The target is the bacterial mRNA interferase RelE/StbE.

Target sequence: MPFEILYHPDVKLYDLQNIDKKTREKIKNVIEKRLRVAPQHYGKPLRKTLKGYWKLRVGDYRVVFKISGDEIWILGIIHRKDVY

Starting antibody Fv, with each chain numbered sequentially: VH: QVQLVQSGAEVKKPGASVKVSCKASGYTFTRFVIHWVRQAPGQGLEWMGTIYPNNGIINYAQKFQGRVSMTRDTSTSTVYMELSSLRYEDTAVYYCARGNVFRLGEPIFPHNRVIGYWGQGTLVTVSS VL: QSVLTQPASVSGSPGQSITISCTGTSSNIGRYDFVSWYQQHPGKAPKLMIYEVSERPSGVSSRFSGSKSGNTASLTISGLQAEDEADYYCFSYDDNEPYVFGGGTKLTVL

Predicted complex (target, then binder):
Amino acid sequence: MPFEILYHPDVKLYDLQNIDKKTREKIKNVIEKRLRVAPQHYGKPLRKTLKGYWKLRVGDYRVVFKISGDEIWILGIIHRKDVY
Amino acid sequence: QVQLVQSGAEVKKPGASVKVSCKASGYTFTRFVIHWVRQAPGQGLEWMGTIYPNNGIINYAQKFQGRVSMTRDTSTSTVYMELSSLRYEDTAVYYCARGNVFRLGEPIFPHNRVIGYWGQGTLVTVSS
Amino acid sequence: QSVLTQPASVSGSPGQSITISCTGTSSNIGRYDFVSWYQQHPGKAPKLMIYEVSERPSGVSSRFSGSKSGNTASLTISGLQAEDEADYYCFSYDDNEPYVFGGGTKLTVL
Repeated sequence: MPFEILYHPDVKLYDLQNIDKKTREKIKNVIEKRLRVAPQHYGKPLRKTLKGYWKLRVGDYRVVFKISGDEIWILGIIHRKDVY
Repeated sequence: QVQLVQSGAEVKKPGASVKVSCKASGYTFTRFVIHWVRQAPGQGLEWMGTIYPNNGIINYAQKFQGRVSMTRDTSTSTVYMELSSLRYEDTAVYYCARGNVFRLGEPIFPHNRVIGYWGQGTLVTVSS
Repeated sequence: QSVLTQPASVSGSPGQSITISCTGTSSNIGRYDFVSWYQQHPGKAPKLMIYEVSERPSGVSSRFSGSKSGNTASLTISGLQAEDEADYYCFSYDDNEPYVFGGGTKLTVL
């Protein structure tokens, strides 16, 4: 069964507002195609204080997510320049 | 050291406006959302809205739509909250607040999920 | 009135455990695993005690713990001490109002 994709409210309120429409659609399509089916295959686990979270690279963006049962929570969509 | 320093107490008449400032220091101002929260005497905490200094994105609580205005000045690392058409029930302490970075190395979350660093509060008294 | 319902007051004796509830709906507590709890002593700004339902910030005593079941979040304080006497607020995301505080609970230590 595919996972249900859920977006944290802050992603909608802030992260997506910083991203042009075309790039938003690209990122959303990659999330739907990859993470709904095989999140642990396409994602890379994070370590240390971020243990339990995963990342997926889409172009210059990092998608940060958490797997909880049959749900995937999208917690951040962050431009590479803003990570550091 | 993260600091949020607010402007001083104000006394206003009903129908007037008040503008409270909140100067941030000790962190990269544009990377974190600033919340405004108020508390009437003897009452609970009430969320009013947010501003994201990076691009000026604002979200207001429905209760304050049309009366509240939030702005920022990135050159001075300062946010402002203006409340118009003041009523007696607007008497309250007004706080600005920034989110915490609880997880070391959490640069992955440039905006805040949780309110954590609070200004000292600004008492606004509405009286005749 | 807040959409998050807390009891107006709770009380306990030193050394006991107490639990403060925060009941919402499927549009807030029931939907999001991002509940926070704030402690506020008189005349002071609130202090974050719990975030993400059950996580403690650095410097917060392990006597404070959080949990959630269905539409209800709970803050439990074990080994109750006099300095725990304060007001406590839950905080959550909401579908209609991005952020909401509970109405607050006054904890009295007898």

All structures and binding outcomes here are computed predictions, untested by experiment.

The first trial, heavy Leu104Glu + Pro107Glu, is predicted to boost binding. Leu104 offered only a backbone hydrogen bond to target Thr49, whereas Glu104 hydrogen-bonds to that residue and lies against Lys48 and Leu50. Glu107 trades proline's contact with target Val83 for salt bridges to Lys55 and Arg62. Acidic side chains plausibly suit this basic patch, although the binder also repositions and neither substitution is tested alone. The pair enters the parent, the design on which subsequent trials build.

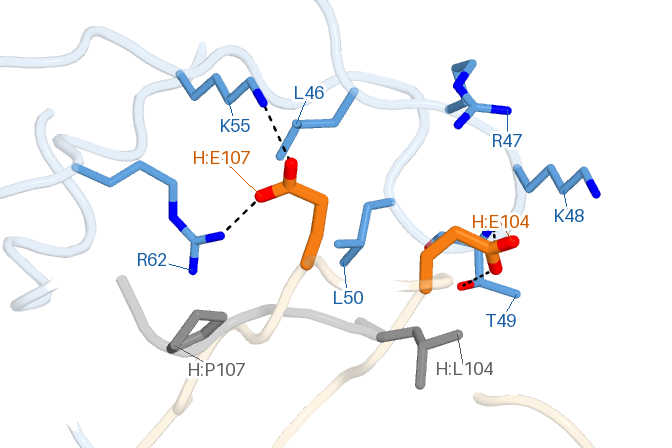
Heavy Leu104Glu + Pro107Glu near target Thr49, Lys55 and Arg62, with the old binder overlaid on the new pose, old side chains gray, new ones orange and target residues blue. Dashes in these pictures mark polar contacts in a single prediction; only those that persist from model to model count as bonds in the text.

With heavy Asn54Lys, predicted binding is sharply reduced. The CDR-H2 asparagine only grazed target Asn18; lysine rests against it and forms a salt bridge to Asp82. Heavy Arg31 loses its own bridge to that aspartate, so the new charge may merely replace an existing partner.

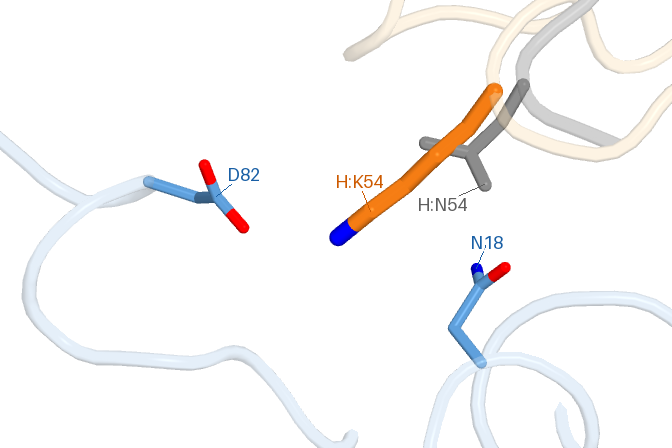
Heavy Asn54Lys beside target Asn18 and Asp82.

Heavy Tyr52Phe + Phe102Leu scores below the parent. Phe52 retains contact with target Tyr14 but, lacking a hydroxyl, gives up the hydrogen bond to Asn18. Leu102 meets target Leu50 and Tyr53, where phenylalanine had little contact. The lost polar bond may outweigh that packing, but the two effects cannot be separated.

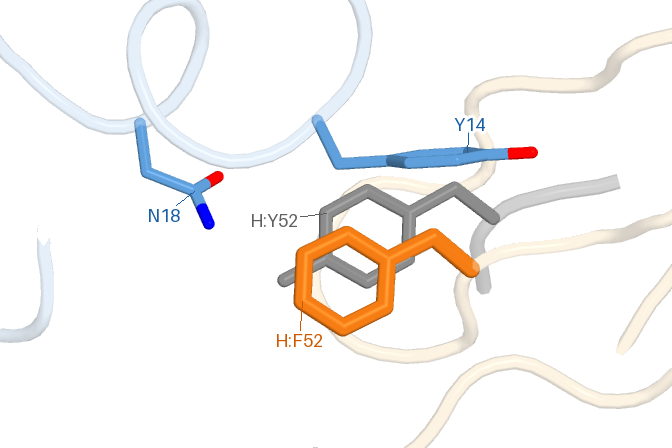
Heavy Tyr52Phe beside target Tyr14 and Asn18.

Heavy Arg113Trp outperforms the parent in silico and is retained. Arginine in this CDR-H3 position formed a salt bridge to target Asp10 and a hydrogen bond to the Leu75 backbone. Tryptophan surrenders both while keeping contact with His8 and Leu75, and heavy His111 now reaches target Tyr53. A broad aromatic ring probably covers this surface better than a flexible charged chain that is costly to desolvate.

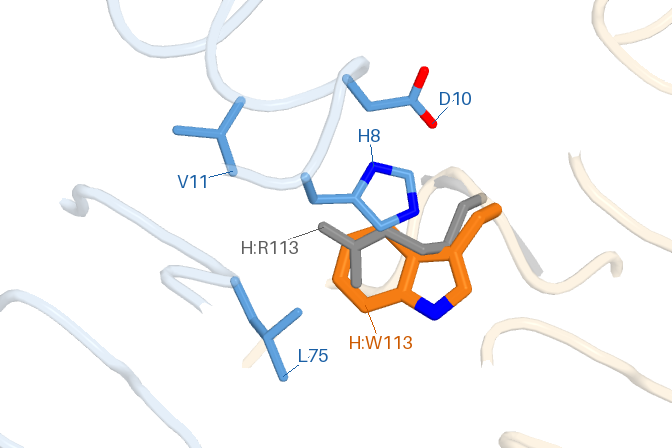
Heavy Arg113Trp among target His8, Asp10, Val11 and Leu75.

Heavy His111Leu leaves predicted binding essentially unchanged. Histidine touched and hydrogen-bonded to target Tyr53, while leucine finds no consistent partner. That bond appears dispensable, or is offset by new contacts elsewhere in CDR-H3. The parent keeps histidine.

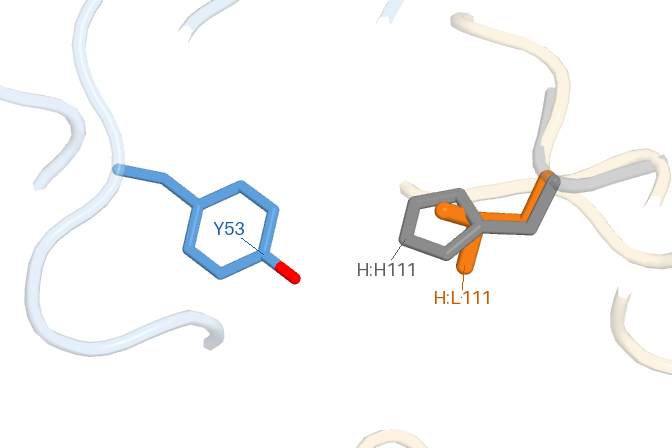
Heavy His111Leu near target Tyr53.

Heavy Ile57Leu is predicted to diminish binding. Isoleucine in CDR-H2 spans Leu13, Tyr14 and Gln17 on a target helix, and leucine misses Leu13. Since the two are isomers, the position of the branch seems to matter.

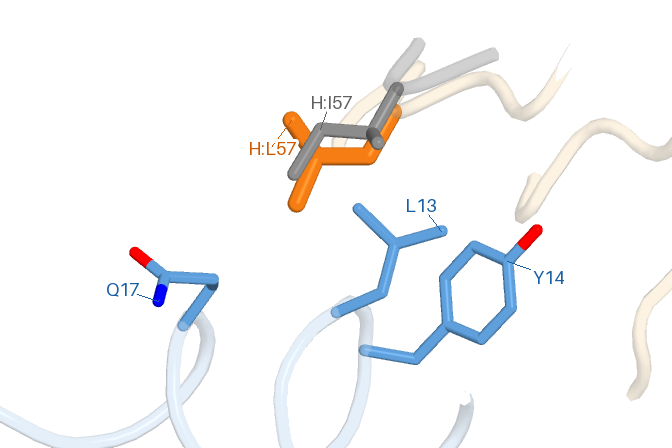
Heavy Ile57Leu against target Leu13, Tyr14 and Gln17.

Light Phe34Leu scores far below the parent. The CDR-L1 phenylalanine touches target His8, Trp73 and Leu75. Leucine keeps His8 and picks up Pro9 but loses both strand residues, suggesting that this patch needs the reach and flat face of a ring.

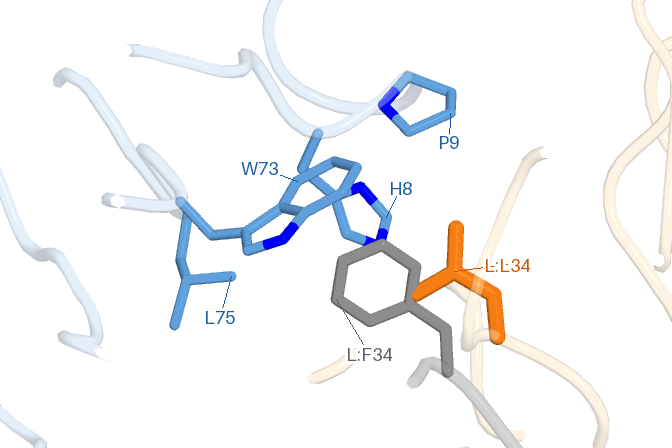
Light Phe34Leu among target His8, Pro9, Trp73 and Leu75.

Heavy Asn54Ser + Asn55Leu underperforms badly in silico. In the current parent, both asparagines hydrogen-bond to target Asn18. The variant cannot be placed reliably on the target, so its contacts are unknown. Losing the amides or adding leucine's bulk could each be responsible.

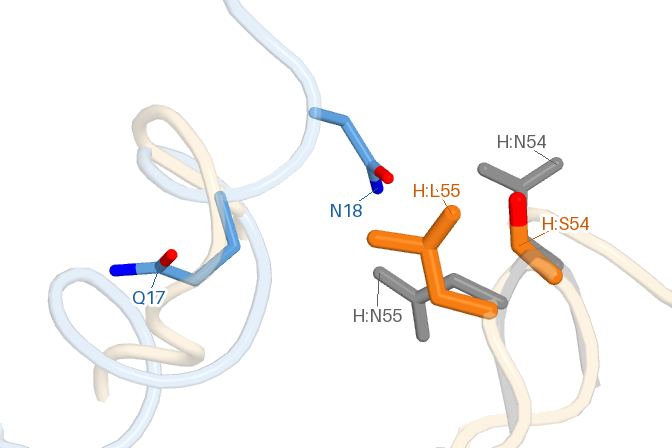
Heavy Asn54Ser + Asn55Leu overlaid on the parent's pose, near target Gln17 and Asn18.

With heavy Asn112Tyr, predicted binding is improved, and this variant becomes the parent. Asparagine scarcely reached target Asp10 and Tyr14. Tyrosine lies against both and extends to Asp15, with which it forms a hydrogen bond. It probably fills underused space with a ring while supplying a donor for the carboxylate.

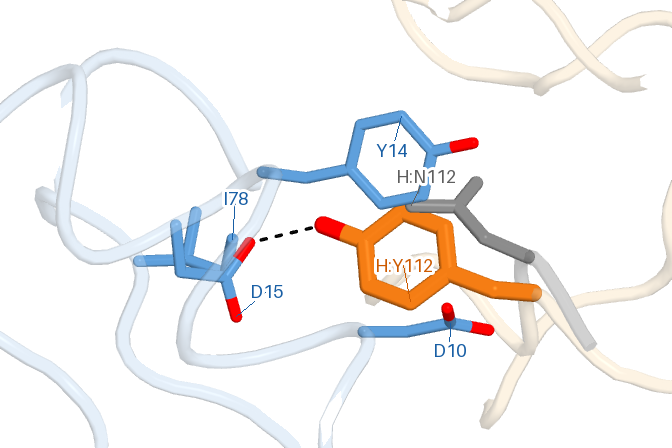
Heavy Asn112Tyr among target Asp10, Tyr14, Asp15 and Ile78.

Heavy Ile108Thr scores level with the parent and is not adopted. Either residue forms a hydrogen bond with target Val83 through the two backbones, which would explain why the side chain matters little.

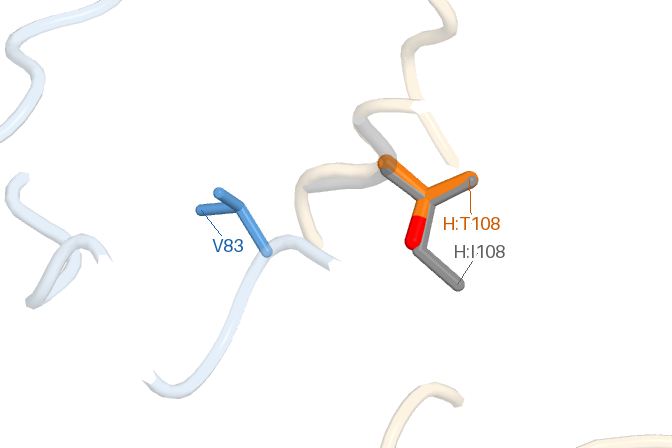
Heavy Ile108Thr beside target Val83.

Heavy Glu104Leu + Glu107Pro, which restores the starting residues, is predicted to diminish binding greatly. Glu104 had settled against target Leu46 and hydrogen-bonded to the Arg47 backbone; leucine only brushes Lys48. Pro107 keeps target Val83 but forfeits the salt bridges to Lys55 and Arg62 and the hydrogen bond to Tyr84. The glutamates thus remain valuable as a pair in the newer parent.

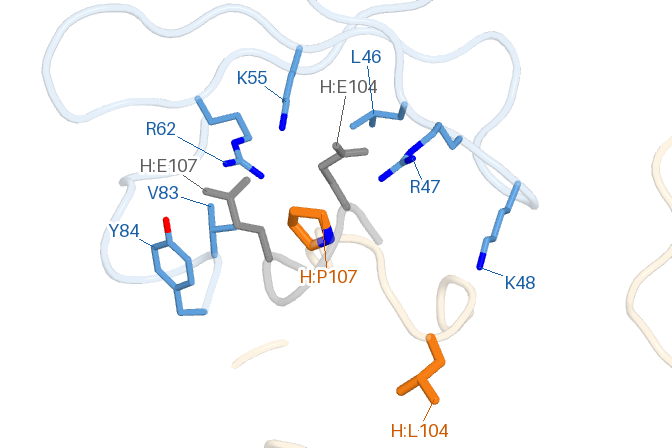
Heavy Glu104Leu + Glu107Pro near target Leu46, Arg47, Lys55, Arg62 and Tyr84.

With heavy Tyr112Glu, predicted binding is greatly reduced. Tyrosine lay against target Asp10, Tyr14 and Asp15, while the glutamate variant yields no trustworthy model of the complex. Removing the ring and bringing a carboxylate near two aspartates is the likely cause, so the charge that suits the basic patch does not transfer here.

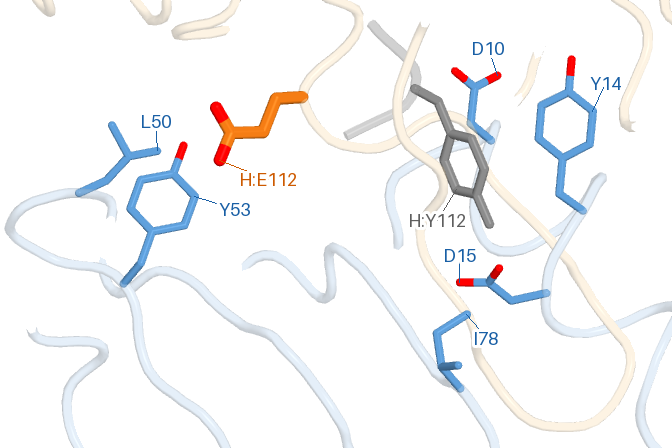
Heavy Tyr112Glu overlaid on the parent's pose, near target Asp10, Tyr14 and Asp15.

Heavy Phe109Gln falls far below the parent in silico. Phenylalanine nestles among target Arg62, Val64, Ile78 and Val83, whereas glutamine makes only a glancing contact with Leu50. The binder moves, and heavy Trp113 loses target Leu75. The ring appears to anchor CDR-H3 in a largely nonpolar site that an amide cannot satisfy.

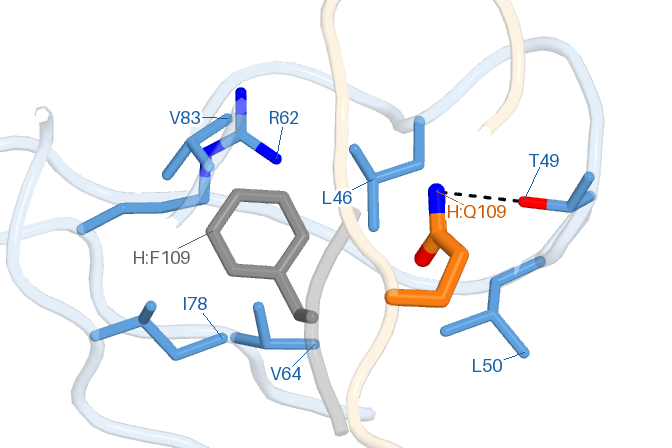
Heavy Phe109Gln near target Leu50, Arg62, Val64, Ile78 and Val83.

Heavy Asn54Lys + Phe109Tyr scores below the parent. Lys54 again forms a salt bridge to target Asp82, which asparagine hardly reached, and Tyr109 preserves phenylalanine's contacts. Those contacts do not explain the decline. Lysine's earlier result makes it a suspect, though a hydroxyl in the nonpolar site could also carry a cost.

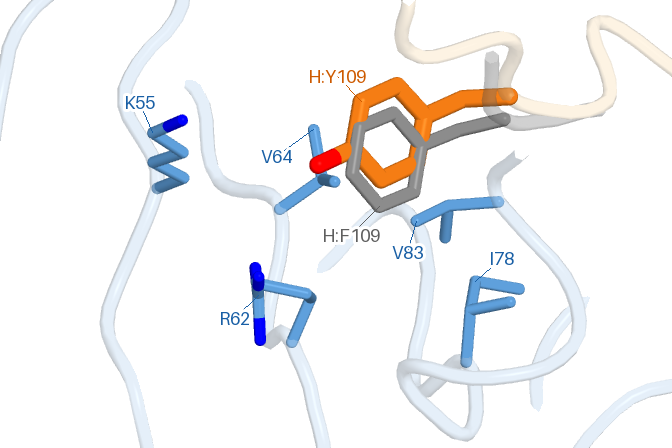
Heavy Phe109Tyr among target Lys55, Arg62, Val64, Ile78 and Val83.

For heavy Thr50Ala + Asn55Gly, predicted binding is about unchanged, and the parent stands. Thr50 hydrogen-bonded to target Tyr14, and Asn55 to both the Tyr14 backbone and Asn18. Their small replacements make only faint contact, while heavy Val33 regains target Tyr14. These bonds seem to add little net benefit, so losing the Asn55 amide is unlikely to explain the earlier Asn54Ser + Asn55Leu result by itself.

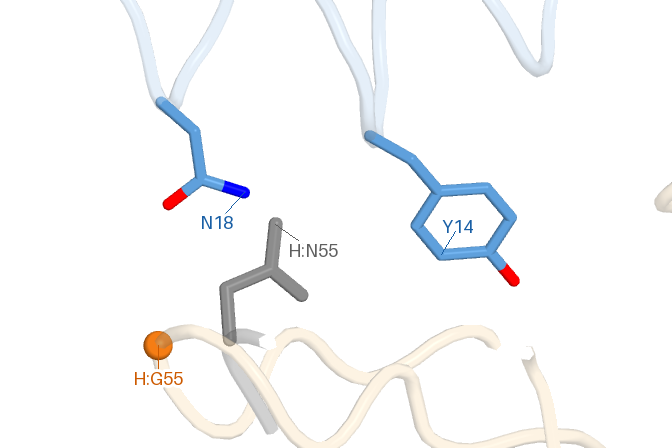
Heavy Asn55Gly near target Tyr14 and Asn18.

Heavy Ile57Asp is predicted to diminish binding severely. Of isoleucine's target partners, aspartate retains Tyr14 and loses Leu13 and Gln17. A short, charged side chain presumably covers this helix face poorly and pays to shed water.

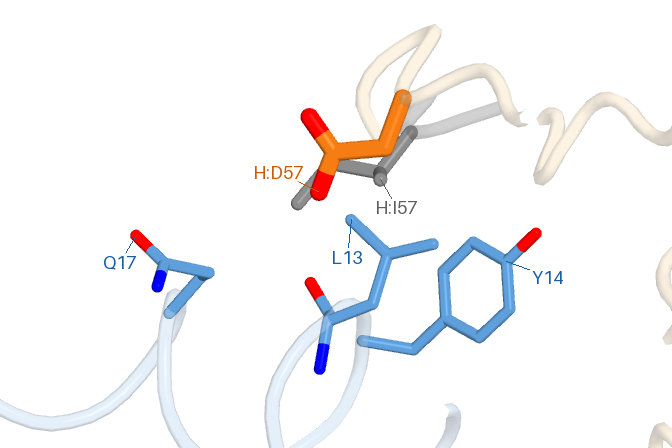
Heavy Ile57Asp beside target Leu13, Tyr14 and Gln17.

Heavy Ile57Pro underperforms the parent in silico. Proline keeps target Leu13 and Tyr14 but falls short of Gln17, and it may also constrain the loop. Every replacement tried here loses part of isoleucine's footprint, with the charged one faring worst.

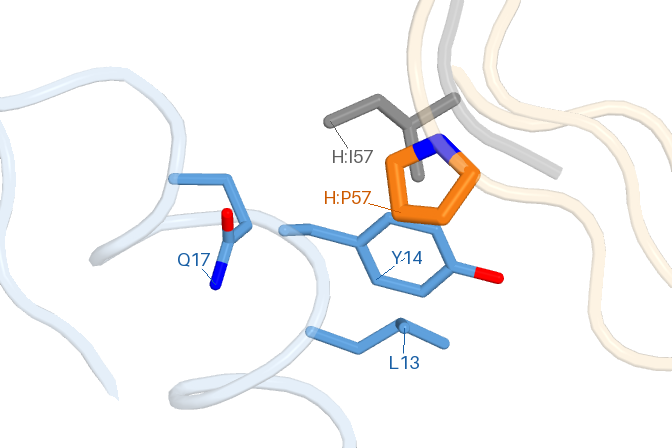
Heavy Ile57Pro beside target Leu13, Tyr14 and Gln17.

With heavy Glu107Arg + light Tyr93Phe, predicted binding is reduced. Arg107 still touches target Val83 but puts positive charge beside Lys55 and Arg62, where glutamate formed salt bridges. Light Phe93 keeps tyrosine's contacts with target His8 and Pro9. Repulsion is the likelier explanation, although neither substitution is isolated.

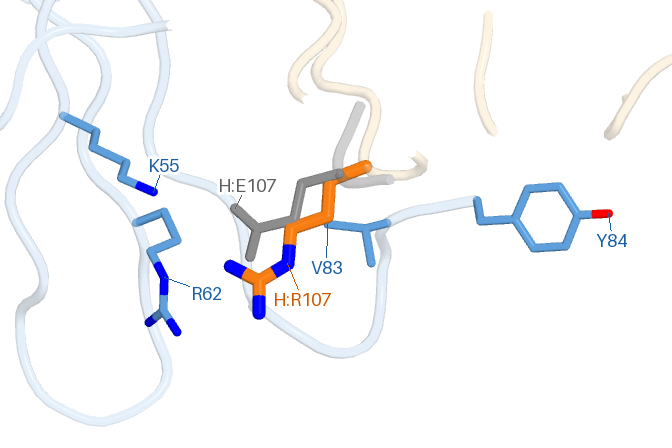
Heavy Glu107Arg near target Lys55, Arg62, Val83 and Tyr84.

The best design overall carries heavy Leu104Glu + Pro107Glu + Asn112Tyr + Arg113Trp, all in CDR-H3. It scores far above the starting antibody, and its interface is modelled with confidence.

Final sequence: VH: QVQLVQSGAEVKKPGASVKVSCKASGYTFTRFVIHWVRQAPGQGLEWMGTIYPNNGIINYAQKFQGRVSMTRDTSTSTVYMELSSLRYEDTAVYYCARGNVFREGEEIFPHYWVIGYWGQGTLVTVSS VL: QSVLTQPASVSGSPGQSITISCTGTSSNIGRYDFVSWYQQHPGKAPKLMIYEVSERPSGVSSRFSGSKSGNTASLTISGLQAEDEADYYCFSYDDNEPYVFGGGTKLTVL

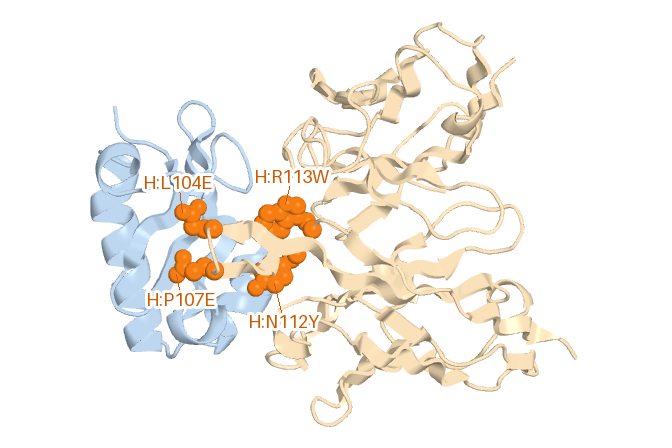
The final complex, with the target pale blue, the binder pale orange and side chains that differ from the start as orange spheres.

Against this target, the predictions favor aromatic coverage combined with well-placed negative charge. Heavy Phe109 fills the site around target Val64, Ile78 and Val83, while heavy Trp113 and light Phe34 cover target His8 and Leu75, the latter also reaching Trp73. Heavy Tyr112 supplies a ring and a hydrogen-bond donor beside target Tyr14 and Asp15. Glutamates are favored together at heavy 104 and 107, the first along the target's Leu46 to Leu50 loop and the second facing Lys55 and Arg62. Heavy 57 prefers isoleucine's nonpolar shape against the target helix.

The predictions disfavor acids at heavy 57 and 112, glutamine at heavy 109, leucine at light 34, lysine at heavy 54 and, probably, positive charge at heavy 107. Heavy 108 and 111 tolerate the substitutions tried, as do heavy 50 and 55 when made smaller together. An added salt bridge or hydrogen bond is not enough to improve predicted binding; the side chain must also suit the shape and charge of its surroundings.